Target, the Methanolobus sulfur transfer protein involved in thiamine biosynthesis: MTITLDIELINSDLSNKKLTVPVDTTYENVLDILGINQETVLLLKDKKAVPIDGIAVPGNLTIMCIASQG

Starting nanobody (VHH): QVQLQESGGGLVQAGGSLRLSCAASGRTDNINAMGWYRQAPGKEREFVATIGEAGYPYYADSVKGRFTISRDNAKNTVYLQMNSLKPEDTAVYYCAAFDRSDFEFNIITGGTAYWGQGTQVTVSS

Here is the predicted structure of the unmutated complex.
């Protein structure tokens, strides 16, 4: 069983992505696969923040690049 | 351009172990996820395991508990420790590396990944 994420990246040099992963993949795994430091982004689903250790839900995901951590 | 070199394949009896290695060279600065896939004769290539730069592994159900993926970022090398091998694990094992600049990432198929040439693993009963 797989899910597909349509990923919009905001404030990033990276373009939008389409990611297909197993159904039990966490957002933490998604960020690791994409090579994105989880400390530098916020994840938004339907304009609401989602926890990085949550199981990813299919469909649109917004990854907002924020300032690098100090 | 990224080159991937697998090693460590061979012939082993059921219940045995092998450790595969895959070293990446060339323009490795855009590679974040690396993984292992396998293809048995007459079958589709199937996902085995992936690991990102931060070391979060993910496994196919068929290998969980028996295989361990790990990564040495300093050497740009990914490893697959295969324990409790079964005849159904017999396949050519391919290393794959994903380029963060690509639009589409399909972890199950390996999509537009860079690929090694493969290393044969044969498990006899």
């Amino acid at each position: 069983m797989t899910i597909t994420l349509d990923i919009e990246l905001i404030n990033s040099d990276l373009s939008n992505k389409k990611l297909t992963v197993p159904v039990d993949t966490t957002y933490e795994n998604v960020l690791d696969i994409l090579g994105i430091n989880q400390e530098t982004v916020l994840l938004l689903k339907d304009k609401k923040a989602v926890p990085i250790d949550g199981i990813a839900v299919p469909g649109n995901l917004t990854i907002m690049c924020i300032a690098s951590q100090g | 351009q990224v080159q991937l070199q697998e090693s460590g394949g061979g012939l082993v009896q059921a219940g045995g172990s092998l450790r595969l290695s895959c070293a990446a060279s060339g323009r490795t600065d855009n590679i974040n996820a690396m993984g292992w896939y396998r293809q048995a004769p007459g079958k589709e290539r199937e996902f085995v395991a992936t690991i990102g730069e931060a070391g979060y592994p993910y496994y196919a159900d068929s290998v969980k508990g028996r295989f361990t993926i790990s990564r040495d970022n300093a050497k740009n090398t990914v490893y697959l420790q295969m324990n409790s091998l079964k005849p159904e694990d017999t396949a050519v094992y391919y290393c794959a590396a994903f380029d963060r600049s690509d639009f589409e990432f399909n972890i199950i198929t390996g999509g537009t990944a860079y690929w090694g040439q493969g290393t044969q693993v044969t498990v006899s009963s």

The site combines a target strand, Lys17 to Pro22, with a helix carrying Asp32, Ile33 and Leu34. The binder's CDR3 pairs with the strand through backbone hydrogen bonds, while CDR1 and CDR2 meet the helix. Numbering is sequential along each chain and follows no antibody scheme. All structures and binding effects here are computed, and only experiments could confirm them. Each variant is compared with the template, the best design so far.

As long as Asn32Ala is included, the binder is predicted to outbind the starting template. This CDR1 position still rests against target Leu34, while binder Ala33 gains a backbone hydrogen bond with target Ile33, which binder Phe105 now also touches. The smaller side chain may let CDR1 settle closer to the helix. The edit is kept.

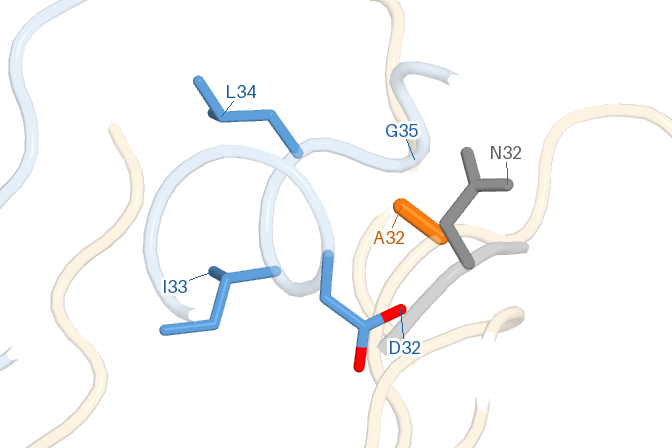
Asn32Ala beside target Ile33 and Leu34, with the old side chain gray, the new one orange and target residues blue. Each close-up shows one of several predicted models, with close polar atoms joined by dashes; the text goes by what most predictions agree on, which may be fewer bonds.

The binder with Glu53Arg and Asp102Ala is a stronger predicted hit than the template. In CDR2, Arg53 adds a backbone-to-backbone bond with target Asp32 and contact with target Gly35. In CDR3, Ala102 retains the backbone bond to target Lys17. Removing a negative charge near target Asp32 may help, though the effects cannot be separated. Both edits carry forward.

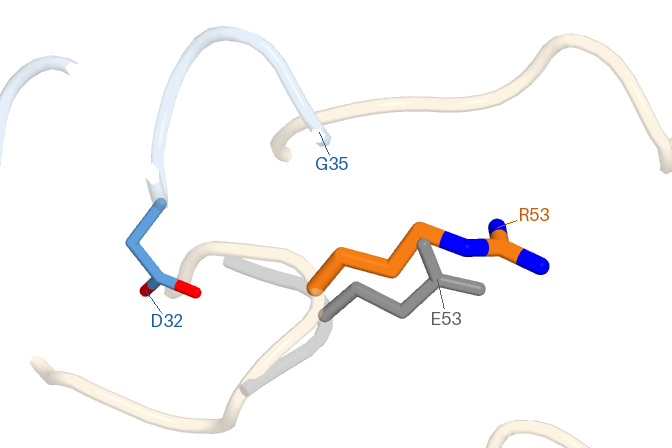
Glu53Arg with target Asp32 and Gly35.

Basically, Ala32Ile with Ala33Met pushes predicted binding downward. Binder Ile32 reaches target Gly35, but Met33 loses the backbone bond with target Ile33, and CDR2 gives up some bonding to target Asp32. Extra bulk in CDR1 probably holds both loops off the helix.

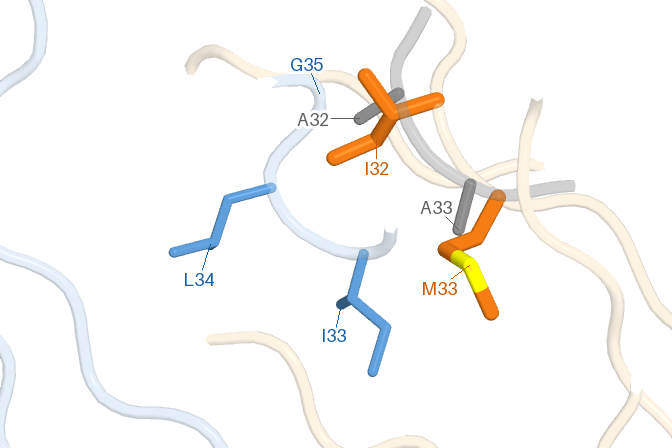
Ala32Ile and Ala33Met with target Ile33, Leu34 and Gly35.

What Arg100Phe and Phe103Tyr do to modelled binding is weaken it. Both CDR3 positions keep their contacts, with target Leu14 and Asn16 through Lys18, but binder Phe105 loses its packing against target Lys17 and Ile33. The loop may shift, although the contacts do not show which edit is responsible.

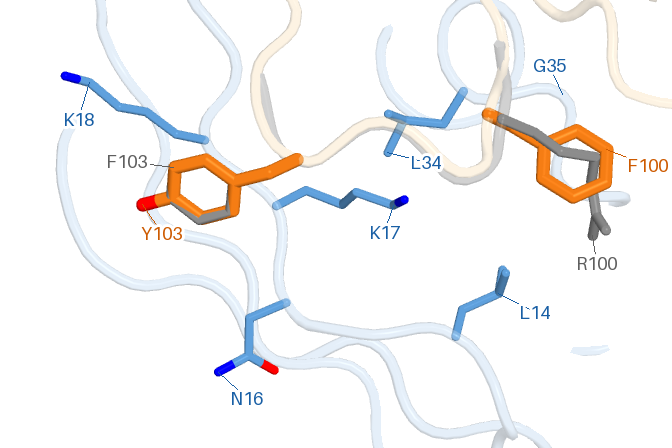
Arg100Phe and Phe103Tyr with target Leu14, Asn16, Lys17 and Lys18.

With Arg100Asp included, the binder is expected to track the template closely. Aspartate gives up contact with target Leu14 but preserves the backbone bond to target Lys17, suggesting that charge matters little here. The template stays.

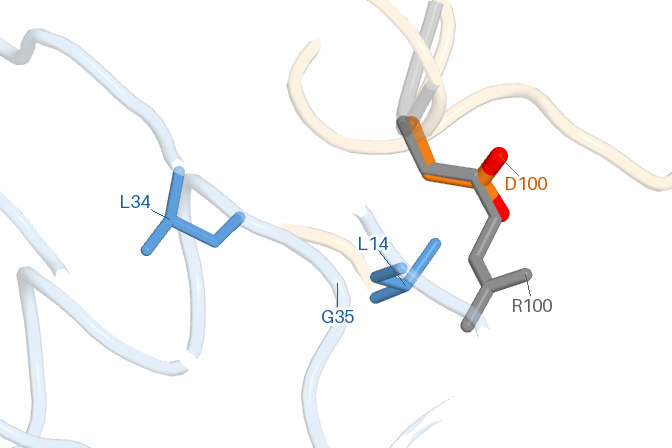
Arg100Asp with target Leu14, Leu34 and Gly35.

The variant with Pro57Ala and Phe105Ile is a stronger computed hit than the template. Position 57 in CDR2 has no lasting target contact either way. Ile105 keeps the backbone bonds with target Lys18 and Thr20 and the packing against Leu19, but drops the ring's contacts with target Lys17, Ile33 and Leu34. In CDR2, a bond to target Asp32 passes from Gly52 to Gly55. Beta-branched isoleucine may suit the strand pairing, or removing proline may relax CDR2. Both edits join the template.

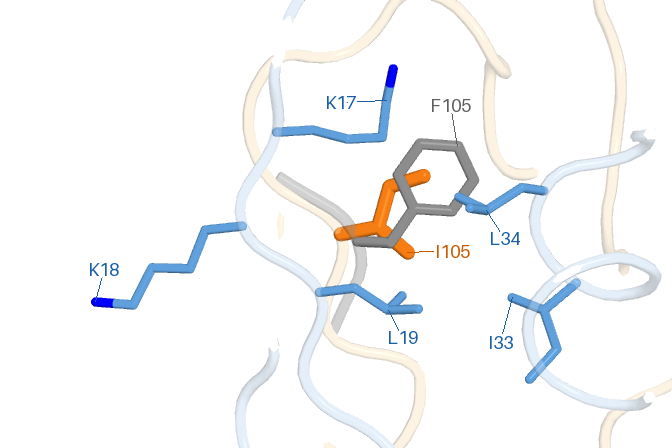
Phe105Ile with target Lys18, Leu19, Ile33 and Leu34.

Ala32Trp with Ser101Ile pushes predicted binding sharply downward. Trp32 adds contact with target Gly35, and Ile101 in CDR3 gains a backbone bond to target Lys17. However, binder Ala33 and Arg53 lose their bonds to the helix backbone. The same losses accompanied Ala32Ile, which points toward crowding in CDR1.

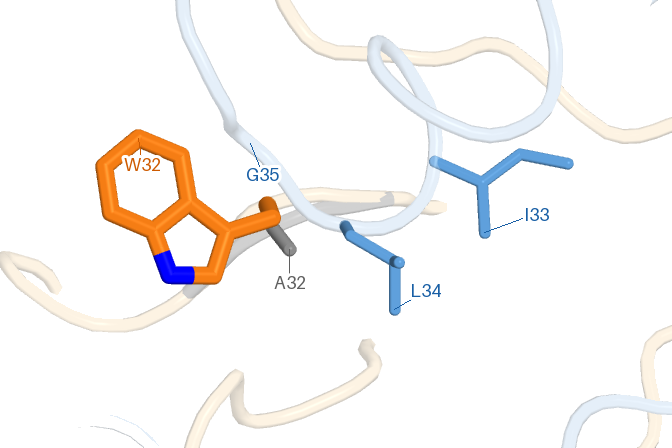
Ala32Trp with target Ile33, Leu34 and Gly35.

What Arg53Leu and Ile105Tyr do to computed binding is weaken it greatly. Leu53 preserves the arginine's contacts. Tyr105 reaches target Ile33 and Leu34, while binder Ile107 loses target Pro22. The ring may disturb how CDR3 lies along the strand, despite touching more of the target.

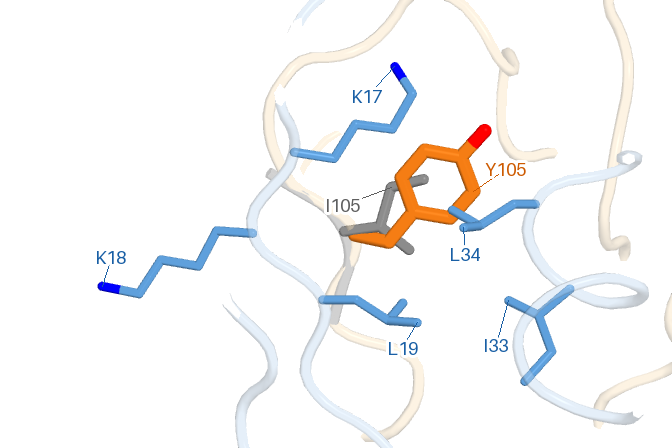
Ile105Tyr with target Lys17, Leu19, Ile33 and Leu34.

As long as Ile105Ser is included, the binder is predicted to fall far short of the template. No reliable bound structure emerges, so the new contacts are unknown. A small polar serine presumably cannot replace isoleucine's hydrophobic packing against target Leu19.

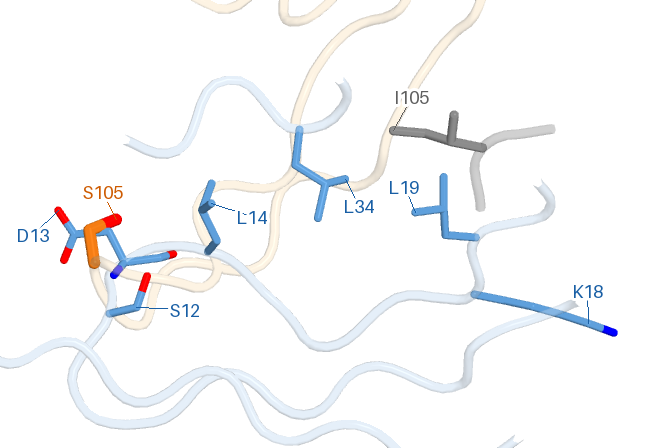
Ile105Ser laid onto the template's pose, with target Lys18, Leu19 and Leu34.

The binder with Ala54Pro and Ile105Phe is a much weaker predicted hit than the template. Proline has no amide hydrogen, and position 54 loses its backbone bond to target Asp32. Phe105 regains target Ile33 and Leu34, but binder Ile107 loses target Val21 and Pro22. Either edit could contribute.

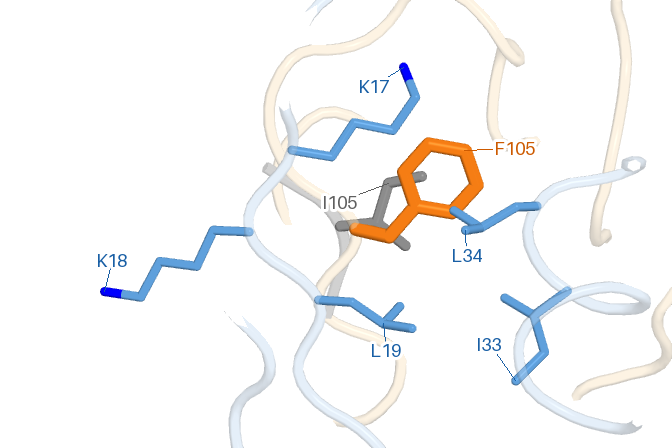
Ile105Phe with target Leu19, Ile33 and Leu34.

Basically, Arg53Ile with Phe103Thr moves modelled binding nowhere. Ile53 maintains the contacts with target Asp32 and Gly35, and Thr103 still pairs with the backbone of target Lys18. Both positions appear to work largely through their main chains. Neither edit is kept.

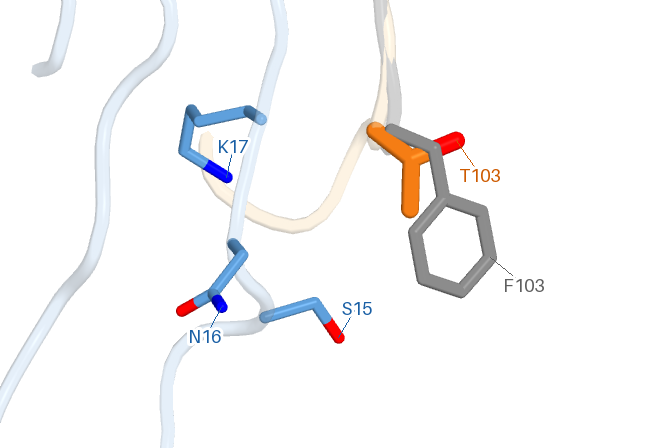
Phe103Thr with target Ser15, Asn16 and Lys17.

What Ser101Asn and Ile105Tyr do to predicted binding is weaken it. Asn101, like the serine, only grazes the target, while Tyr105 again extends to target Ile33 and Leu34. No lost contact explains the decline, though it fits the other results with rings at 105.

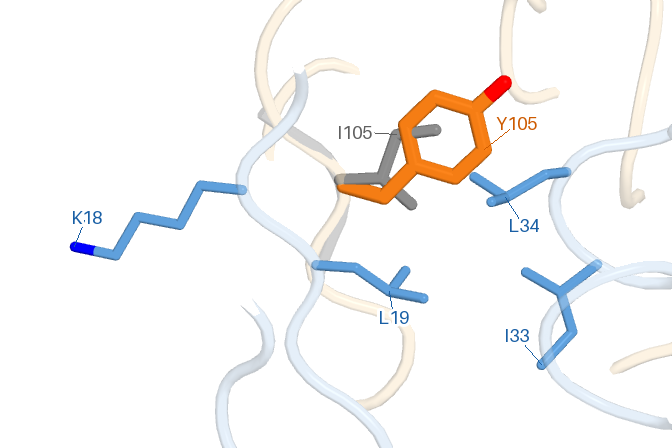
Ile105Tyr with target Lys18, Leu19, Ile33 and Leu34.

With Gly52His and Asn106Ser included, the binder is expected to underperform the template by a wide margin. In the template, Gly52 brushes target Asp32 and Ile33, and Asn106 lies against target Thr20. The variant cannot be placed with confidence. Histidine may not fit beside the helix, but a cost from Asn106Ser remains possible.

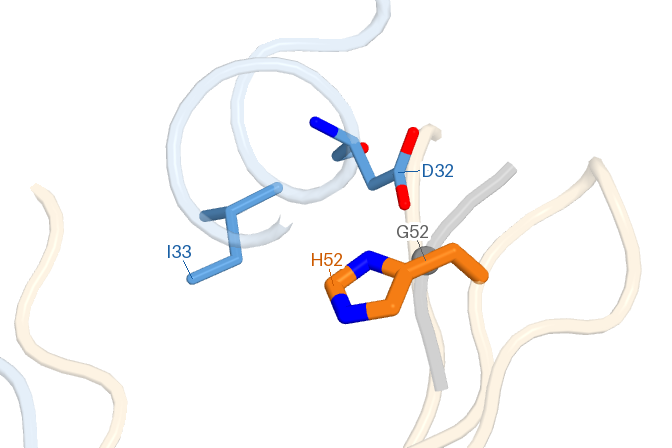
Gly52His with target Asp32 and Ile33.

The variant with Tyr56Ser is a comparable computed hit to the template. Serine trades the ring's packing against target Asn29 and Asp32 for a side-chain hydrogen bond to that aspartate, and retains the backbone bond. This may offset the lost packing, including that of binder Ile107 against target Val21 and Pro22. Tyrosine stays.

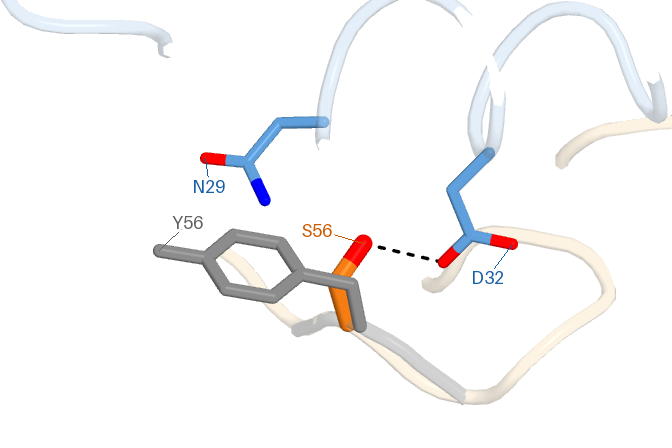
Tyr56Ser with target Asn29 and Asp32.

Ala54Arg pushes predicted binding neither up nor down. Unlike proline, arginine preserves the backbone bond to target Asp32, and its side chain adds no contact. The amide seems to be what matters here. The template is unchanged.

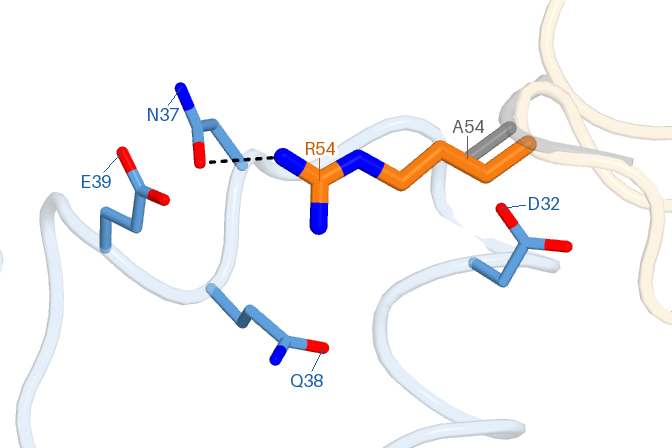
Ala54Arg with target Asp32, Asn37, Gln38 and Glu39.

What Arg100Asn and Phe103Thr do to modelled binding is leave it about as is. Their backbone bonds to target Lys17 and Lys18 persist, and binder Arg53 takes over from Arg100 in bonding to target Gly35. Binder Ile107 and Ile108 lose target Pro22 without evident cost, so that contact alone is unlikely to explain earlier declines. Neither edit is kept.

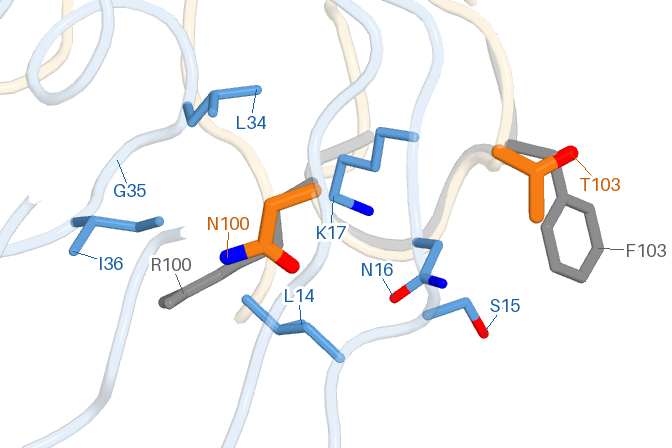
Arg100Asn and Phe103Thr with target Leu14, Asn16, Lys17 and Gly35.

The best design overall carries Asn32Ala, Glu53Arg, Pro57Ala, Asp102Ala and Phe105Ile. It is predicted to bind far better than the start, with a confidently modelled interface.

Final sequence: QVQLQESGGGLVQAGGSLRLSCAASGRTDNIAAMGWYRQAPGKEREFVATIGRAGYAYYADSVKGRFTISRDNAKNTVYLQMNSLKPEDTAVYYCAAFDRSAFEINIITGGTAYWGQGTQVTVSS

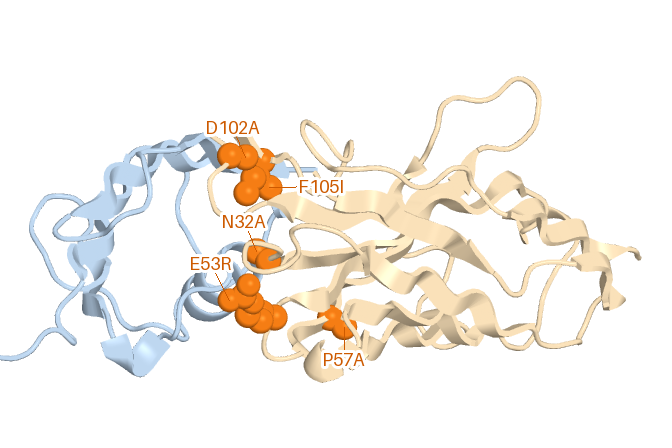
The final complex, with the target pale blue, the binder pale orange and side chains that differ from the start as orange spheres.

The predictions favor a binder that holds both strand and helix through backbone hydrogen bonds. Binder positions 103, 105 and 107 pair with target Lys18 and Thr20, and 105 does best with hydrophobic, branched isoleucine against target Leu19. At the helix, they favor small residues at binder 32, 33 and 52, with the backbone of 53 through 56 free to bond to target Asp32. Binder positions 53, 54, 56, 100 and 103 tolerate quite different side chains, although the acids at 53 and 102 were better replaced as a pair. The clearest thing to avoid is serine at 105. Rings at 105, bulk at 32, 33 or 52, proline at 54 and Phe100 with Tyr103 also look unfavorable, though that evidence comes from paired edits.